# Shaping a nanobody against a thioredoxin-like domain

The target is a thioredoxin-like fold domain-containing protein from the candidate phyla of bacteria, and the sequence shown may be just one domain of it.

Target sequence: MKKVILLFGNWSKESQEVKEFWLKMKKTKKFDLKIFDVSTKEGADLMDRYEVSVIPVTIIDGEIKFIGIPDIKTVEEIFDEEG

The binder is a nanobody of 126 residues, numbered sequentially like the target rather than by an antibody scheme.

Starting nanobody: QVQLVESGGGLVQAGGSLRLSCAASGRTRSILTMGWFRQAPGKEREIVGAINRSNGNTYYADSVRGRVTISRDYAQNTVYLQMNSLKPEDTAVYYCAASTVYFSNGPQMPGVKLYWGQGTQVTVSS

Backbone model:
């Protein structure tokens, strides 16, 4: 089961689009989704841990996979590797 | 463990064209983006452009303004850089690069792992 982390900024239009993308994906795919606002301590710590300085960023199974708006075809390829 | 091998570099006269190829091998299924960087003598390495493997969307640096095209073969293991209207300022070592990250607005993020080829020299004479 994939574990998806979204690092976003509540003030960012692009971040809100990515948040909606992942919430919609939850309706059709099984995965764990955690969303962190980078203005919080947890979000800031994750930004530091993954050495990222831009948002939005999507991390899947502990690896950065998307910077910016995800692509549905690419998401499907990543999820097709599930065991 | 991805290996990238560039080819197609060489000497070309100003105004000419050249096509670079990059063949990827090894664990290529995790690669989501491939692209080209270049480094002229005494200058920093700069992006030329990139292509996302699954959807084929491309990004180009402003410095190459409609003079280059990145394409891929359907197996998605080889990418090409078509360069037209070449200028002496395009003289550089050109590097193929690959990433396990999808970039919606082109590669701009430090801290992600990039795989690099050894580079191929392009020399544009006047």
């Amino acid at each position: 089961m994939k574990k998806v982390i979204l690092l976003f900024g509540n003030w960012s239009k692009e971040s809100q689009e990515v948040k909606e993308f992942w919430l919609k994906m939850k309706k059709t795919k099984k995965f764990d989704l955690k969303i962190f606002d980078v203005s919080t301590k947890e979000g800031a710590d994750l930004m530091d841990r993954y050495e990222v300085s831009v948002i939005p960023v999507t991390i899947i199974d502990g690896e950065i996979k998307f910077i910016g708006i995800p692509d549905i075809k690419t998401v499907e390829e990543i999820f097709d590797e599930e065991g | 463990q991805v290996q990238l091998v560039e080819s197609g570099g060489g000497l070309v006269q100003a105004g000419g064209s050249l096509r670079l190829s990059c063949a990827a091998s090894g664990r290529t299924r995790s690669i989501l983006t491939m692209g080209w960087f270049r480094q002229a003598p005494g200058k920093e390495r700069e992006i030329v452009g990139a292509i996302n493997r699954s959807n084929g969307n491309t990004y180009y640096a402003d410095s190459v303004r409609g003079r280059v095209t990145i394409s891929r073969d359907y197996a998605q293991n080889t990418v090409y850089l078509q360069m037209n209207s070449l200028k002496p300022e395009d003289t550089a070592v050109y590097y193929c690069a690959a990433s396990t990250v999808y970039f919606s607005n082109g590669p701009q993020m430090p801290g992600v792992k990039l795989y690099w080829g050894q580079g191929t020299q392009v020399t544009v004479s006047s």

The site spans a target strand (Ile64 to Ile67), the following loop (Gly68 to Asp71) and a helix bearing Lys73, Thr74, Glu77, Ile78 and Glu81. The nanobody's CDR3 loop runs along the strand, while CDR1 and CDR2 face the helix. All structures and outcomes here are computational predictions, untested by experiment. Every edit is to the nanobody, and each mutant is compared with the current lead, the best design so far.

## Where the strand meets the helix

The mutant Tyr102→Gly/Ser104→Thr is predicted to be very harmful. In the starting CDR3, Tyr102 pairs its backbone with the target's Lys65 and Ile67 and rests against Phe66, Asp71 and Thr74. Ser104 hydrogen-bonds to the target's Ile67 and Ile69. The mutant cannot be placed reliably. Glycine removes a ring and loosens the backbone, while threonine adds a branch, so either edit could be responsible.

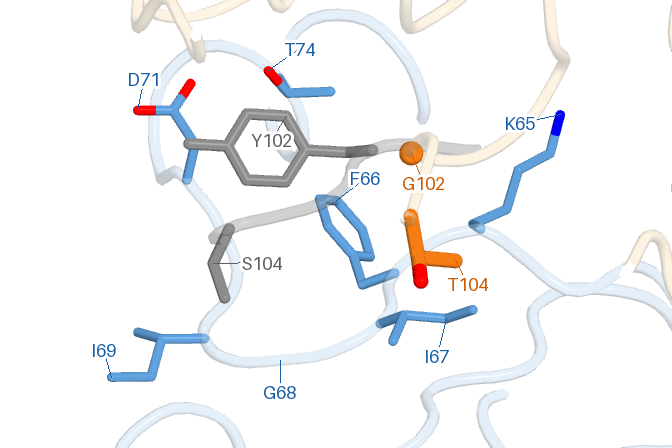
Tyr102→Gly/Ser104→Thr laid onto the lead's pose near Phe66, Ile67 and Ile69, with old side chains gray, new ones orange and target residues blue. Dashes in these pictures mark polar contacts in a single prediction; the text goes by what most predictions agree on, which may be fewer bonds.

With Leu32→Thr in CDR1, predicted affinity falls. Both side chains reach the target's Thr74, but the nanobody's Ser54 no longer lies against that residue. The shorter, more polar threonine probably covers the helix less well.

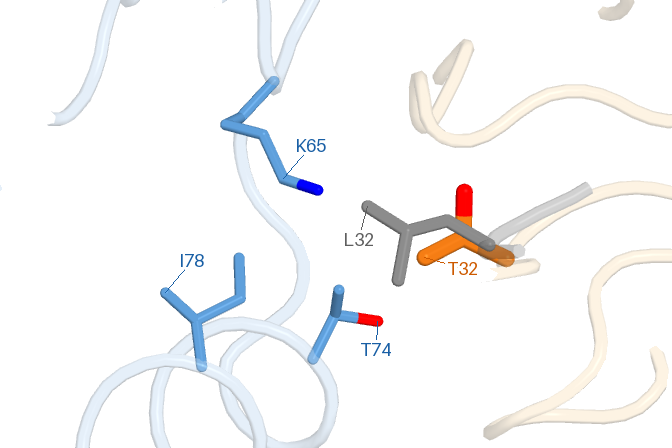
Leu32→Thr with the target's Lys65, Thr74 and Ile78.

Arg29→Tyr, also in CDR1, is predicted to be harmless. Arginine and tyrosine alike only graze the target's Glu81, suggesting that the positive charge earns little there. The starting design remains the lead.

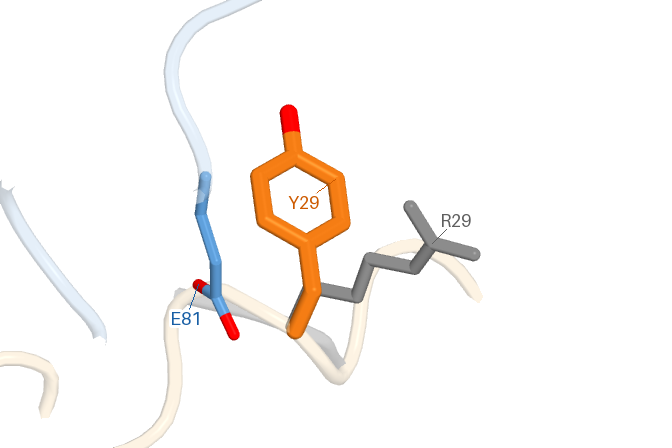
Arg29→Tyr beside the target's Glu81.

Predicted affinity falls steeply for Ser30→Met/Tyr102→Asn. Ser30 originally just brushes the target's Lys65, whereas Tyr102 sits against Phe66, and the mutant has no dependable pose. Trading a broad ring for a small amide is the likelier cause, though the methionine is not tested alone.

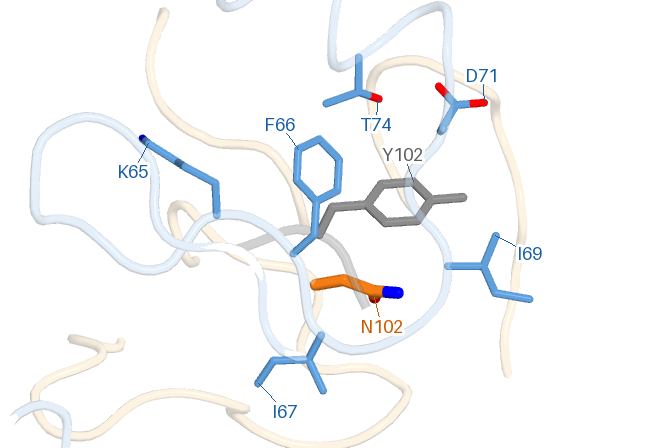
Tyr102→Asn laid onto the lead's pose near the target's Phe66, Asp71 and Thr74.

Leu32→Tyr/Ser54→Thr is predicted to be helpful. Tyr32 keeps the contact with the target's Thr74 and extends to Ile78, a nonpolar surface suited to a ring. In CDR2, Ser54 hydrogen-bonds to the target's Lys73 and Glu77, while its replacement bonds to Thr74 and nestles against it. Better coverage of the helix may explain the gain, but neither edit can claim it alone. This mutant becomes the current lead.

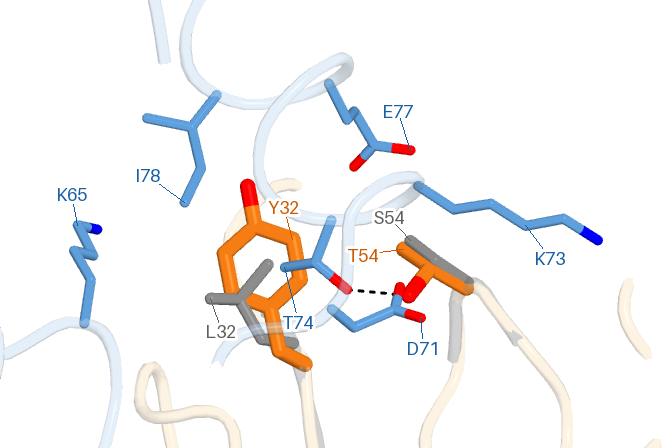
Leu32→Tyr/Ser54→Thr with the target's Lys73, Thr74, Glu77 and Ile78.

## The middle of CDR3 and its neighboring loops

Phe103→Ile lowers predicted affinity. Either side chain lies against the target's Ile67, so the contact partner does not explain the loss. Perhaps a flat ring covers Ile67 more fully than a compact, branched chain can.

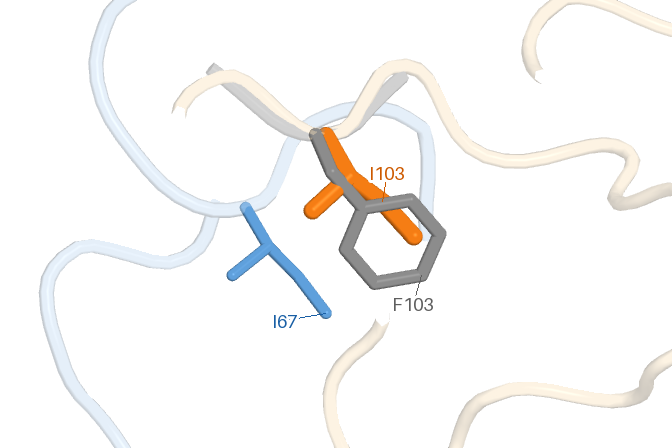
Phe103→Ile against the target's Ile67.

The combination Arg29→Ser/Phe103→Ile is also predicted to be harmful. Position 29 stays at the fringe of the target's Glu77 and Glu81, and Ile103 still meets Ile67. Since the isoleucine alone carries a similar penalty, it could account for this result.

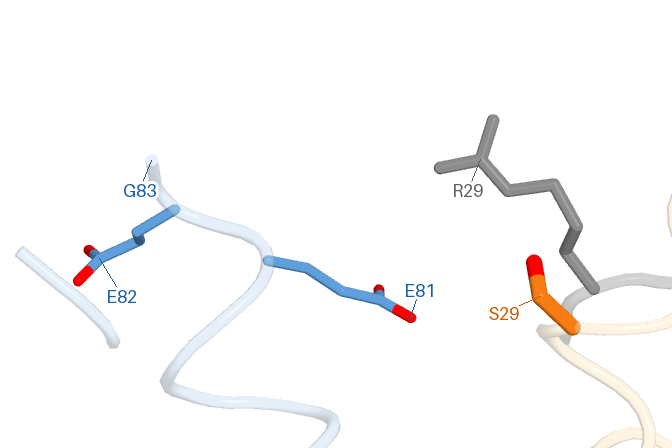
Arg29→Ser near the target's Glu81, Glu82 and Gly83.

For Thr54→Ser/Tyr102→Leu, the predicted loss of affinity is large. The lead's Thr54 hydrogen-bonds to the target's Thr74, which Tyr102 also touches, but no trustworthy pose emerges for the mutant. Serine is compatible with docking in the starting design, so suspicion falls on leucine. Hydrophobicity alone may not replace the tyrosine ring.

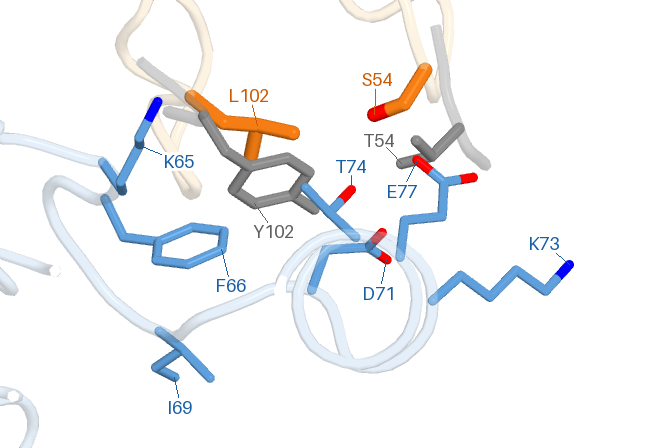
Thr54→Ser/Tyr102→Leu with the target's Phe66, Asp71, Lys73 and Thr74.

Arg29→Asn/Tyr102→Arg is predicted to be severely harmful. Arg29 has only glancing contact with the target's helix to lose, while Tyr102 has its backbone pairing and its place against Phe66. The mutant's position on the target is uncertain, and the more central edit is the more plausible cause.

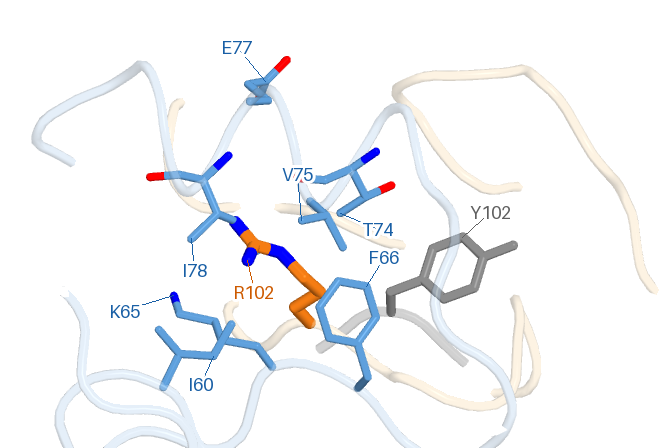
Tyr102→Arg laid onto the lead's pose near the target's Lys65, Phe66 and Thr74.

## The base and strand-facing stretch of CDR3

Predicted affinity rises with Ser99→Ala, at the base of CDR3. Neither serine nor alanine makes lasting contact with the target, but the nanobody's Val112 now settles against the target's Ile64. The benefit therefore seems indirect: removing a hydroxyl may let the loop adopt a better-fitting shape. The edit joins Tyr32 and Thr54 in the current lead.

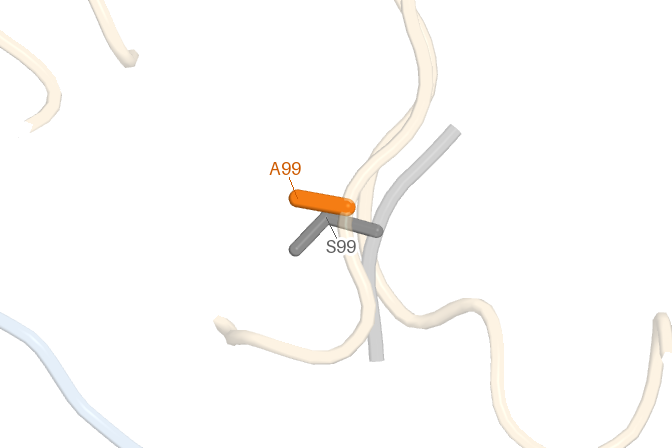
Ser99→Ala, with no target residue close enough to be drawn.

On this background, Phe103→Ile is again predicted to be harmful. Where phenylalanine lies firmly against the target's Ile67, isoleucine now only skims it. The nanobody's Pro110 gains contact with the target's Val54, but Val112 leaves Ile64, suggesting that the ring also helps position the rest of the loop.

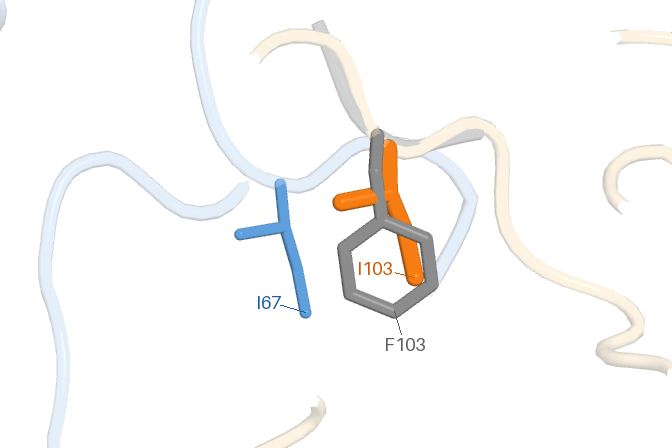
Phe103→Ile next to the target's Ile67.

Tyr102→Arg by itself sends predicted affinity sharply down. The tyrosine's contacts with the target's strand, Asp71 and Thr74 give way to a complex that cannot be modelled with confidence, and here one edit is enough. Arginine can in principle form the same backbone hydrogen bonds, so the ring probably holds this segment in place for pairing.

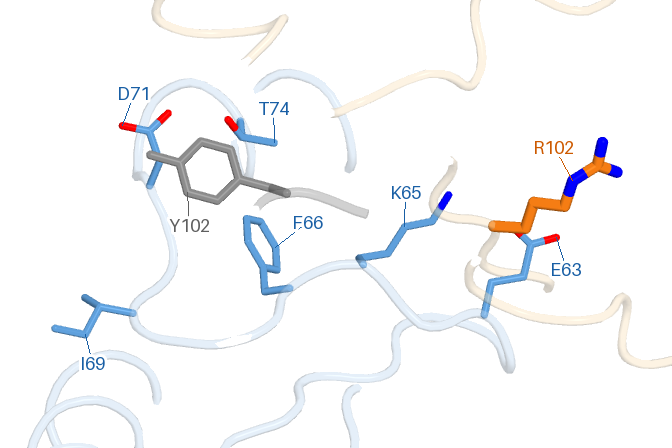
Tyr102→Arg laid onto the lead's pose near the target's Phe66, Asp71 and Thr74.

Applied to the current lead, Arg29→Ser/Phe103→Ile is predicted to be very harmful. Ser29 comes faintly into touch with the target's Glu77, where arginine has no persistent contact, and Ile103 stays against Ile67. The nanobody's Ser104 gains a hydrogen bond to the Ile67 backbone, while Val112 loses Ile64. The penalty exceeds that of Phe103→Ile alone, hinting at a cost from Ser29 that the contacts do not explain.

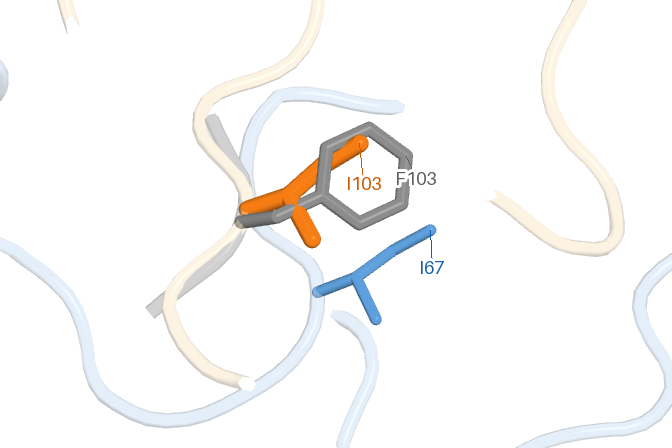
Phe103→Ile with the target's Ile67.

## The rim of the interface

Pro107→Arg in CDR3 brings a large fall in predicted affinity. Proline has no regular partner on the target, whereas arginine forms a salt bridge with Glu14, hydrogen-bonds to the Ile55 backbone and leans on Ile67. Meanwhile, the nanobody's Val112 loses its own contact with Ile67. Proline restricts the backbone, and losing that restraint may cost more than the new contacts repay.

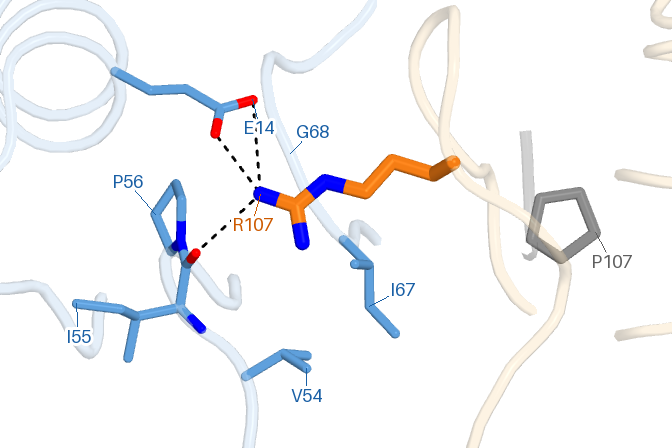
Pro107→Arg with the target's Glu14, Ile55 and Ile67.

The mutant Arg29→Ser/Gln108→Tyr is predicted to do serious harm. Ser29 only edges toward the target's Glu77 and Glu81, and neither glutamine nor tyrosine at 108 engages the target consistently. Yet the nanobody's Val112 comes away from both Ile64 and Ile67. A shift in CDR3 is plausible, although the two edits cannot be separated.

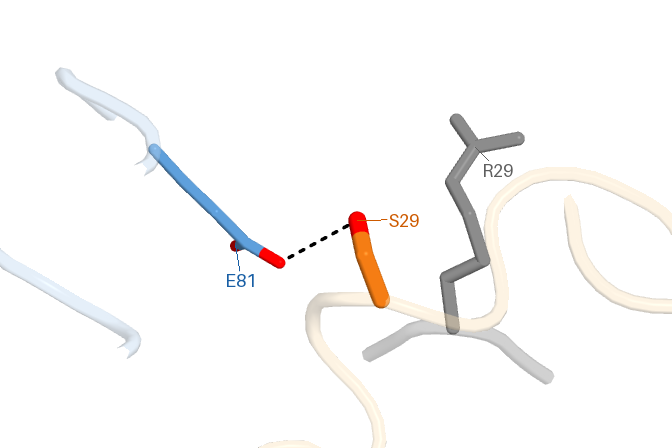
Arg29→Ser near the target's Glu81.

With Thr54→Trp/Thr100→Tyr, predicted affinity falls far below the lead's. Thr54 hydrogen-bonds to the target's Thr74 and, in this lead, through its backbone to Lys73. Tryptophan gives up both and rests on Glu77, while the nanobody's Arg53 loses its salt bridge to that glutamate. Tyr100, like threonine, hardly reaches the target's Ile64 and Lys65, and Val112 loses Ile64. Crowding by either large ring could be the cause.

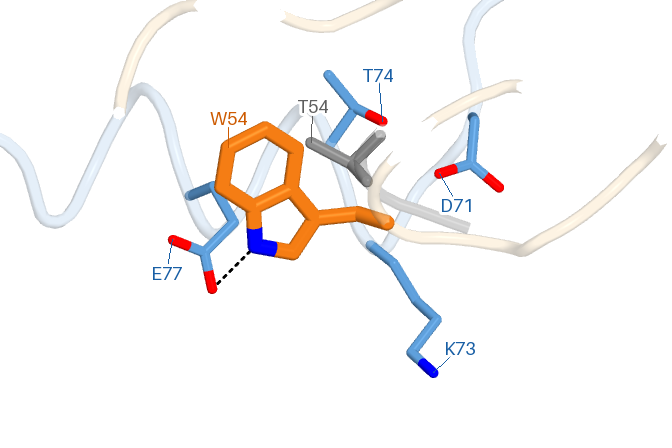
Thr54→Trp with the target's Asp71, Lys73, Thr74 and Glu77.

## The assembled interface

The best design overall carries Leu32→Tyr/Ser54→Thr/Ser99→Ala. It is predicted to be far better than the start, and its interface is modelled with confidence.

Final nanobody: QVQLVESGGGLVQAGGSLRLSCAASGRTRSIYTMGWFRQAPGKEREIVGAINRTNGNTYYADSVRGRVTISRDYAQNTVYLQMNSLKPEDTAVYYCAAATVYFSNGPQMPGVKLYWGQGTQVTVSS

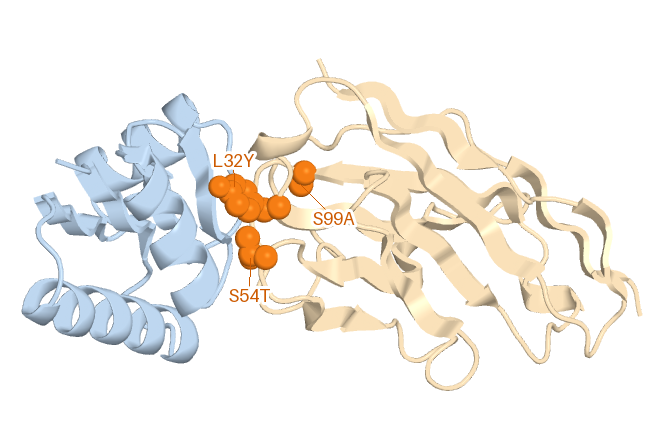
The whole final complex, with the target pale blue, the nanobody pale orange and the side chains that differ from the start as orange spheres.

The predictions favor a CDR3 that pairs its backbone with the target's Lys65 and Ile67 through nanobody positions 102 and 104. Tyrosine is preferred at 102, against the target's Phe66 and Thr74, and phenylalanine at 103, over Ile67. The nonpolar Val101 and Val112 cover the target's Ile64 and Ile67, the small Ser104 bonds to the Ile69 backbone, and alanine at 99 appears to help from outside the interface.

On the helix side, the favored pairing is an aromatic residue at 32, spanning the target's Thr74 and Ile78, with a small hydroxyl side chain at 54. Beside them, the nanobody's Arg53 and Asn55 provide polar partners for the target's Glu77 and Asp71.

The predictions argue against replacing the rings at 102 and 103 with nonaromatic side chains, shrinking position 32, or trading Pro107 for a salt bridge. They also discourage adding bulk at 54 and 100 together, or combining serine at 29 with tyrosine at 108. This target appears to want a well-seated CDR3 more than extra contacts at the rim.